Nanobody mutations against a Pseudomonas CdiI immunity protein

The target was a CdiI immunity protein domain-containing protein from Pseudomonas.

Target sequence: MKRNPEYFVLRGLLFLFDIENTRDDEREKTIVSKNVNDKEELTELFEVLMRPEFLSYTEPERQWCIDTLKYYLEVGDDFDAVFKKITTYFDEDVADQRQFMQVLLECLVKYQLEVSKD

Starting nanobody, numbered sequentially rather than by an antibody scheme: QVQLQESGGGLVQAGGSLRLSCAASGSISSLNQVGWYRQAPGKLRELVAAIVFKRYQYYADSVKGRFTISRDNAKNTVYLQMNSLKAEDTAVYYCNAAQFTGYSDTEYWGQGTQVTVSS

Modelled complex:
Amino acid sequence: MKRNPEYFVLRGLLFLFDIENTRDDEREKTIVSKNVNDKEELTELFEVLMRPEFLSYTEPERQWCIDTLKYYLEVGDDFDAVFKKITTYFDEDVADQRQFMQVLLECLVKYQLEVSKD
Amino acid sequence: QVQLQESGGGLVQAGGSLRLSCAASGSISSLNQVGWYRQAPGKLRELVAAIVFKRYQYYADSVKGRFTISRDNAKNTVYLQMNSLKAEDTAVYYCNAAQFTGYSDTEYWGQGTQVTVSS
Repeated sequence: MKRNPEYFVLRGLLFLFDIENTRDDEREKTIVSKNVNDKEELTELFEVLMRPEFLSYTEPERQWCIDTLKYYLEVGDDFDAVFKKITTYFDEDVADQRQFMQVLLECLVKYQLEVSKD
Repeated sequence: QVQLQESGGGLVQAGGSLRLSCAASGSISSLNQVGWYRQAPGKLRELVAAIVFKRYQYYADSVKGRFTISRDNAKNTVYLQMNSLKAEDTAVYYCNAAQFTGYSDTEYWGQGTQVTVSS
């Protein structure tokens, strides 16, 4: 098996926000406190919750996540296969799924570059 | 370098349960992905369940809520607990694992174990 782009890779990244994740009152409060449809607030949410999780992955796993996001964005995917399969703590539904994923990609690339400089 | 061997397959009536085991000849704690695929005659092999990113458990829609993947790193064994089995679960089940390196990925496959669900 190669590290192929797969929808489950993206669902794995978003599992952090999924109601089926282990219970954590502070994480859940943080999630509901941000408007995921506001780019600045979404970026802040990713900084607080996604960054530590993503950096705990091995470097090849991090690259697999980034490559998967790039692939689906490049081919014009609408990400319905991802979002319709998860239920999140987000206070509002994600209105523009492609924009959400573009912000996520930008953040992950930034985090990857920052860890590489260390 | 890792060899995988499945066991626990067999014939079971619909609604029944089976637990598949996958014994590894080496440590599974360093593997980036462990999982189960299945292939029914005349169909493509499909991913049934996997553990990735250390702990994220993926399930195909057709088995979600009925199957549970787990692993025991001390025993170097991966499990698939299959409950509420249906005829459409009939297939050969393959254990699969992957180790990702910086320049090359290594993939391991078991030989498969038959699961047959009768009505």

All structures and binding effects here are model predictions, and experiments might show something different.

The first candidate was Q33S+F53W. Binder Q33, in CDR1, only grazed target M1 and W64, while F53, in CDR2, sat among target V9, Y57, E61, W64 and C65. Computed binding went down sharply, and no reliable binding mode emerged. Tryptophan may have been too large for the site that held phenylalanine, though Q33S could have contributed.

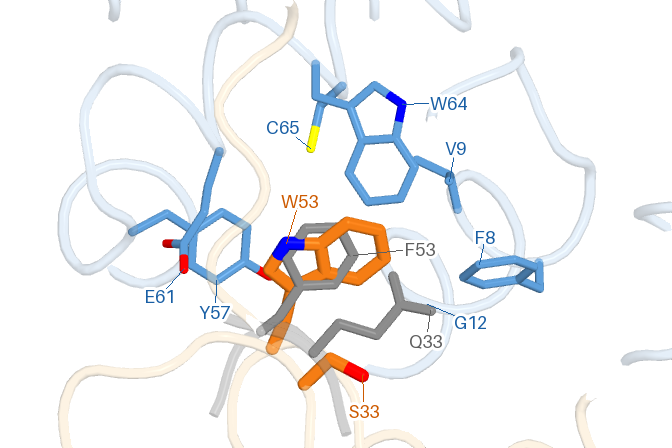
F53W and Q33S near target V9, Y57, E61 and W64, with old side chains gray, new ones orange and target residues blue. Dashes in these pictures mark polar contacts in a single prediction; a bond that most other predictions lack is treated as absent in the text.

N32H+D105W changed two polar contacts: binder N32 hydrogen-bonded to target E61, and D105, in CDR3, formed a salt bridge with target R3. Predicted binding was about the same, so the starting sequence remained the working design. In a shifted pose, H32 lay against target E61 and W105 against target R3 and P60. Binder Q33 and E107 picked up polar contacts with that arginine, perhaps compensating for the lost bridge.

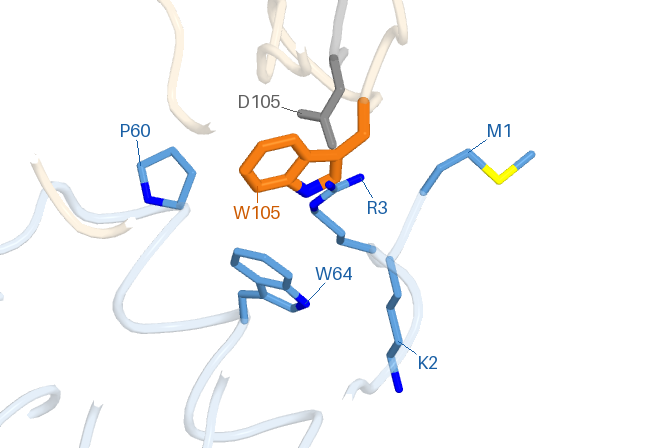
D105W with target R3, P60 and W64.

In K54H+E107I, the original CDR2 lysine hydrogen-bonded to the backbone of target S56, and the CDR3 glutamate touched target M1 and bonded to its backbone. The calculation strongly disfavored the pair and could not place the nanobody with confidence. Losing polar anchors on two loops at once was a possible cause.

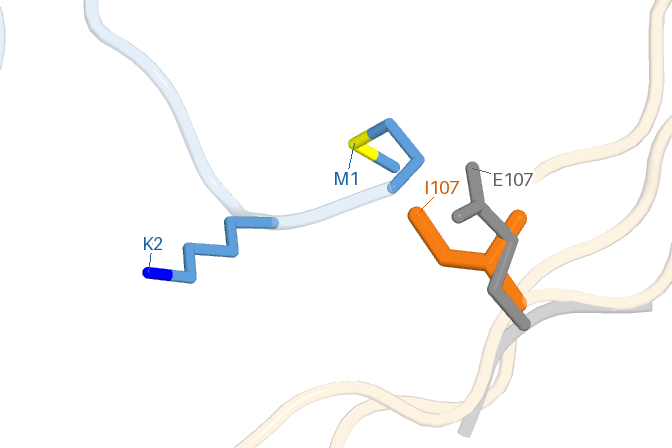
E107I laid onto the earlier design's pose, beside target M1 and K2.

K54F+T101N replaced the same lysine along with CDR3 residue T101, which had no consistent target contact. The predicted effect was strongly negative. There was no dependable pose to inspect, but a phenylalanine side chain cannot supply the hydrogen bond to target S56, which may have mattered.

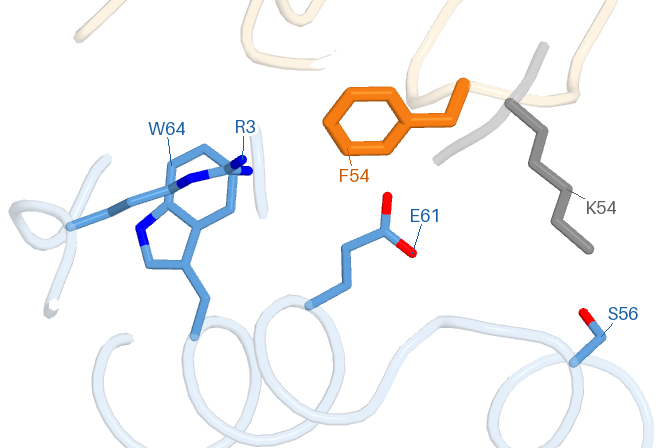
K54F with target S56, E61 and W64.

Q33A+D105Q shortened the glutamine that brushed target M1 and W64 and neutralized the partner of target R3. This candidate was expected to be a much weaker binder, and its placement was uncertain. The lost charge pair was a plausible cause, although the two mutations were not separated.

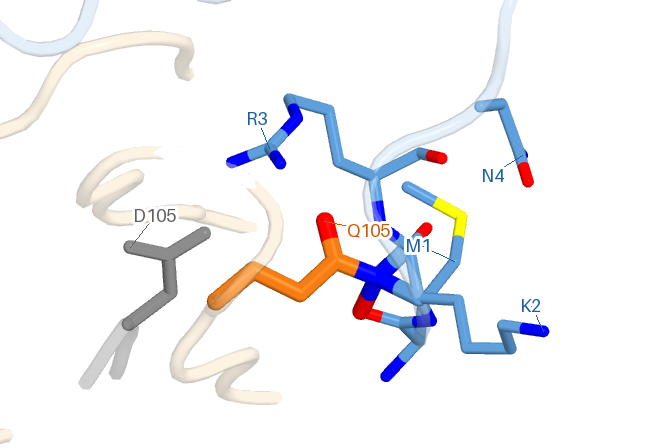
D105Q beside target M1, K2, R3 and N4.

Next came Y58E+A98L. Binder Y58, in CDR2, rested on target F8, and A98, in CDR3, hardly reached target M1. Computed binding went up substantially, and this became the working design. E58 kept the contact with target F8 and added a salt bridge to target R11, while L98 found no steady partner. That suggested the glutamate mattered more, its methylene groups meeting the ring and its charge meeting the arginine.

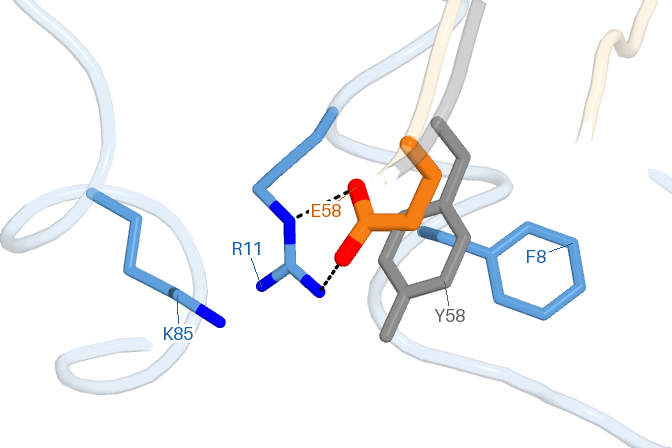
Y58E with target F8, R11 and K85.

N32S+G102D was built on that background, where binder N32 touched and hydrogen-bonded to target E61 and G102, in CDR3, made no lasting contact. The modelled interface improved, and both mutations were kept. The smaller S32 preserved the asparagine's interactions, and D102 lightly brushed target E59 and P60. Binder L98 now met target W64, which binder V52 had left, and the backbone of binder F100 bonded to target T58. The gain may have come from better seating of CDR3.

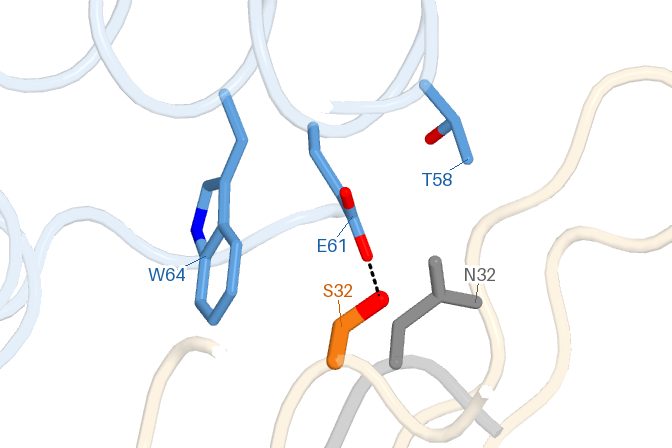
N32S with target T58, E61 and W64.

Q33A+K54R changed two residues that by then did little at the interface: Q33 skimmed target F8, and K54 had no steady partner. The predicted effect was positive, and the pair joined the working design. R54 formed a salt bridge with target E61, while A33 made no regular contact. Arginine's longer reach and broad charged end probably suited that glutamate.

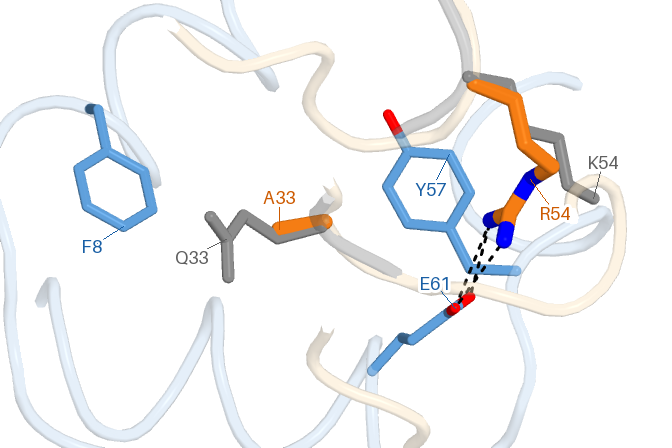
K54R and Q33A with target F8, Y57 and E61.

S32Y+F100Y put tyrosines in CDR1 and CDR3. Binder S32 had bonded to target E61, and F100 had lain against target R3 and W64. The modelled interface deteriorated badly. Y32 touched target E61 and W64 but hydrogen-bonded to R3 instead, and Y100 bonded to the backbone of target M1. Both Y100 and binder L98 were off target W64, so the added bulk may have displaced CDR3 from that ring.

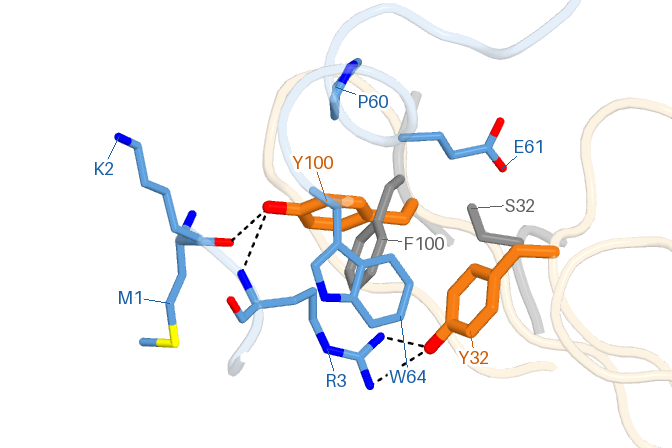
F100Y and S32Y with target M1, R3, E61 and W64.

Y59V+D105V altered a CDR2 residue whose backbone bonded to target K85, plus the aspartate paired with target R3. Computed binding fell steeply. V59 only grazed the lysine, and V105 touched the arginine without a charge to offer. Binder F100 also lost target R3 and T58, and framework L47 lost target F8, suggesting that the loosening spread beyond the mutated sites.

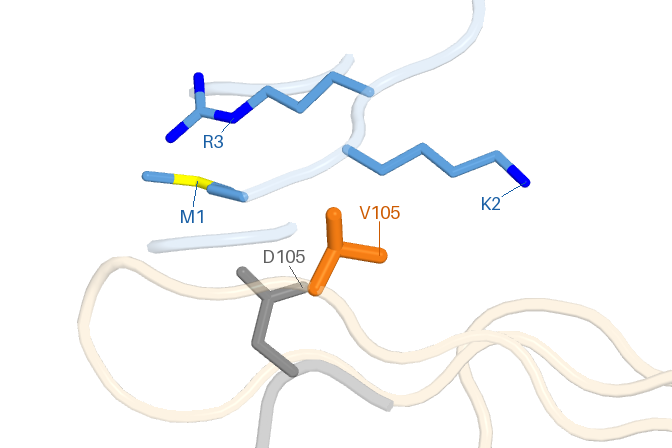
D105V beside target M1, K2 and R3.

F100L+D105E replaced the ring on target R3 and W64 and lengthened the acid bridging to R3. The predicted effect was neutral, and the working design stayed as it was. L100 contacted target R3, P60, E61 and W64 and kept the backbone bond to T58, while E105 made only glancing contacts. New packing of binder A33, Y37 and A50 on target M1 may have offset the missing salt bridge.

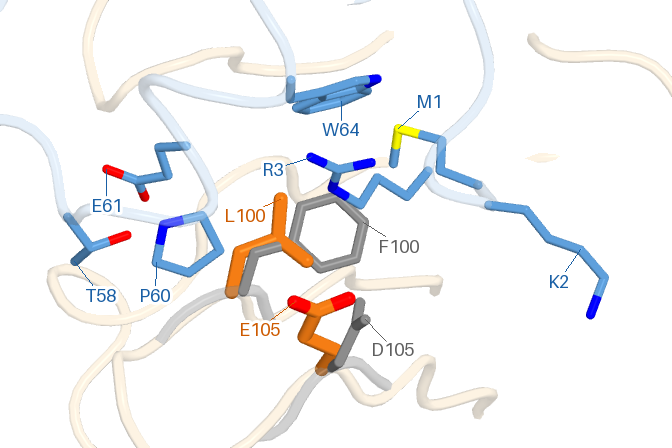
F100L and D105E with target R3, T58, P60 and W64.

S32R+D105S exchanged the serine bonded to target E61 and the aspartate paired with target R3. A much weaker binder was predicted. Despite its positive charge, R32 merely lay against the glutamate, and S105 scarcely reached the target's N-terminus. Losing both polar interactions, along with binder F100's hold on target R3 and T58, probably accounted for the drop.

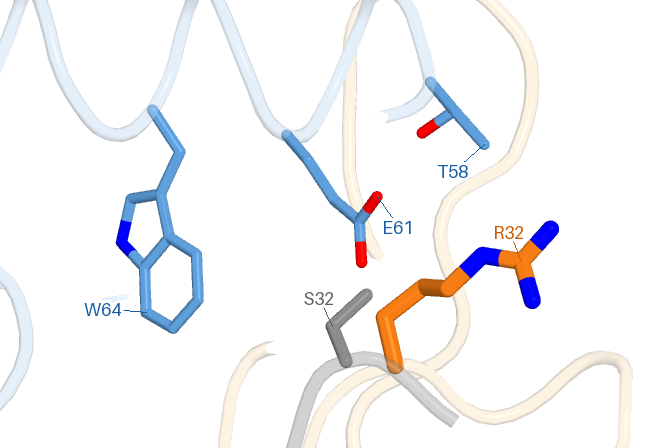
S32R with target T58, E61 and W64.

F100L+E107R combined the leucine swap at target R3 and W64 with a charge reversal at binder E107, which no longer had a steady contact. Computed binding went down. L100 touched the same side chains as in F100L+D105E but lacked the backbone bond to target T58, and R107 found no partner. The missing bond, or added positive charge near the target's basic N-terminus, could have been responsible.

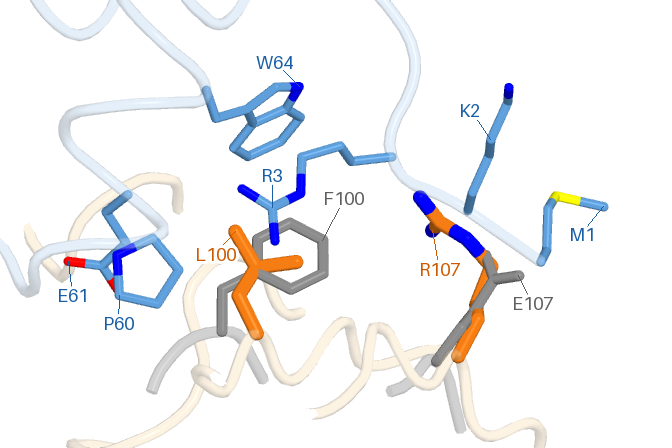
F100L and E107R with target M1, K2, R3 and W64.

D105E+E107D swapped the lengths of two binder acids, of which only D105 had engaged the target, at R3. The calculation heavily disfavored it. D107 took over the salt bridge, and E105 touched target K2 and R3 and bonded to the latter's backbone. Binder F100, however, lost target R3 and T58. Conserving charge was apparently not enough when the loop's other contacts changed.

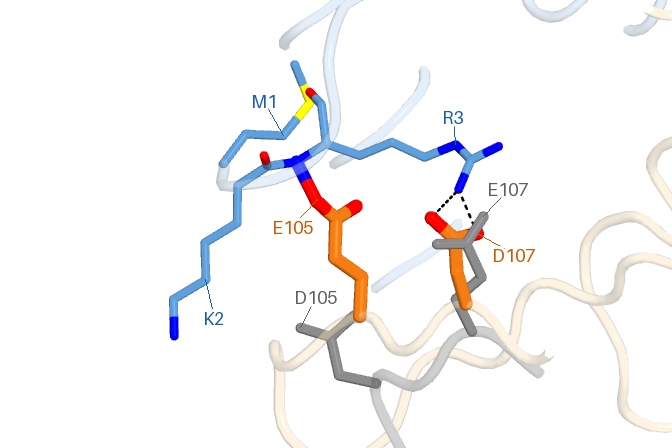
D105E and E107D beside target M1, K2 and R3.

F53V+Y56L made two CDR2 aromatics aliphatic. F53 had contacted target V9, G12, Y57, E61, W64 and C65, and Y56 had covered target R11, G12 and F15. Predicted binding dropped a long way, with no trustworthy pose remaining. The smaller side chains probably could not fill the space along these helices, including the room left by the target's glycine.

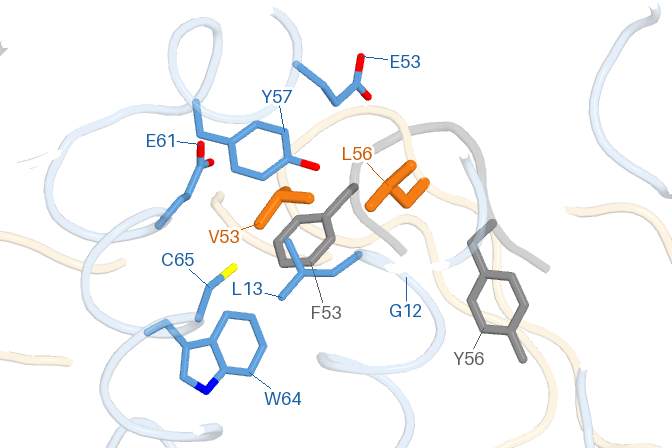
F53V and Y56L with target G12, Y57, W64 and C65.

F100L+D105F removed the ring on target R3 and W64 and put one in place of the aspartate paired with R3. The modelled interface became much worse. F105 made no steady contact, L100 held target P60, E61 and W64 but neither R3 nor T58, and binder L47 left target F8. Since the same leucine had been tolerated alongside E105, the phenylalanine at 105 was the likely problem.

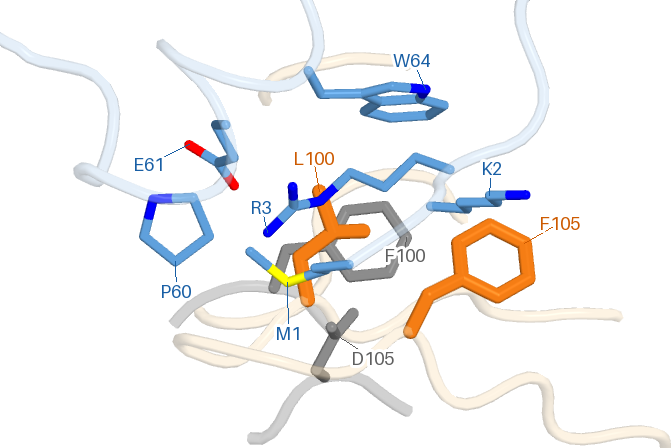
F100L and D105F with target R3, P60, E61 and W64.

In T101I+D105Y, the threonine had lightly touched target T58 and P60, and the aspartate had bridged to target R3. The predicted effect was large and negative. I101 had no stable contact, while Y105 spread over target M1, K2 and R3. Binder E107 supplied a replacement salt bridge, but binder F100 again lost target R3 and T58, consistent with a less favorable seating of CDR3.

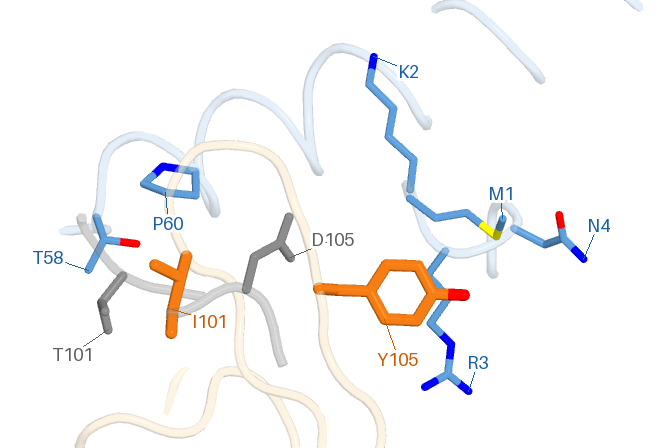
D105Y and T101I with target M1, K2, R3, T58 and P60.

R55H+E58Y changed two charged CDR2 residues. R55 had lain on target F15 and paired with E53, while E58 had lain on target F8 and paired with both R11 and K85. This candidate was expected to bind far more weakly. Both new rings kept those aromatic neighbors, and Y58 also touched target R11, but the salt bridges were gone. Packing alone seemed a poor substitute for complementary charge.

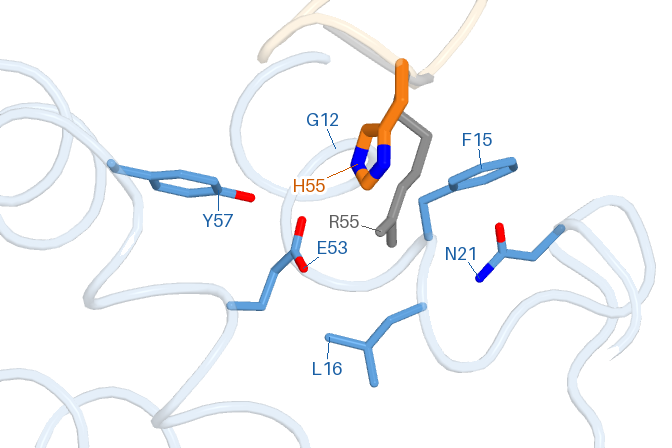
R55H with target F15, N21 and E53.

V52A+Y59H involved the CDR2 valine on target F8 and the tyrosine whose backbone bonded to target K85. Computed binding decreased greatly. Both interactions survived, while binder F53 lost target G12 and binder R55 gained a hydrogen bond to target N21. These modest changes did not explain the size of the drop.

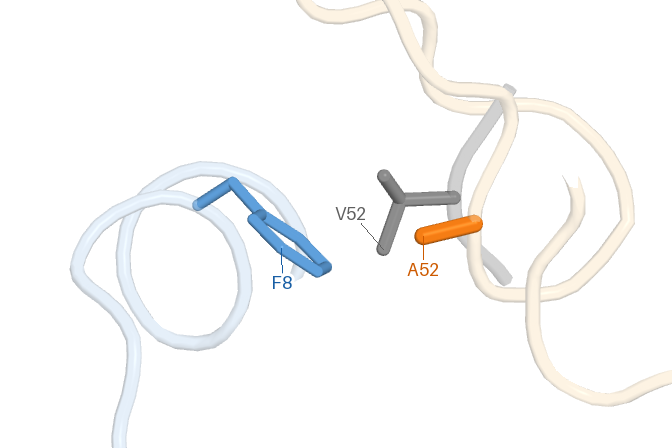
V52A beside target F8.

The best design overall carried N32S+Q33A+K54R+Y58E+A98L+G102D. It had a confidently modelled interface and was predicted to bind far better than the starting nanobody.

Final sequence: QVQLQESGGGLVQAGGSLRLSCAASGSISSLSAVGWYRQAPGKLRELVAAIVFRRYQEYADSVKGRFTISRDNAKNTVYLQMNSLKAEDTAVYYCNALQFTDYSDTEYWGQGTQVTVSS

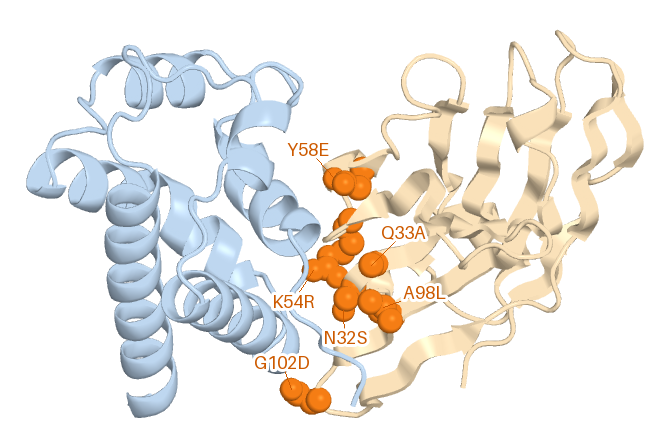
The whole final complex, with the target pale blue, the binder pale orange and side chains that differ from the start as orange spheres.

For this target, the predictions favored an aromatic CDR2 core surrounded by matched charges. Binder F53 sat among target V9, G12, Y57, W64 and C65, binder Y56 covered target R11, G12 and F15, and binder L47 and V52 met target F8. Around them, the preferred arrangement had arginines at binder 54 and 55 for target E61 and E53, an acid at 58 for target R11 and K85, and framework D61 and the Y59 backbone holding that same lysine. Binder position 32 did best with a small hydrogen-bond donor for target E61.

In CDR3, the calculations favored hydrophobic residues at 98 and 100 against target W64, a backbone bond from 100 to target T58, and aspartate at 105 for target R3. Candidates replacing that aspartate broke even at best, and only when other contacts appeared. The predictions argued against resizing the CDR2 aromatics, putting tyrosine or arginine at 32, removing the charges at 55 and 58, or pulling F100 away from target R3 and T58. Because the mutations came in pairs, these preferences for individual positions remain inferences.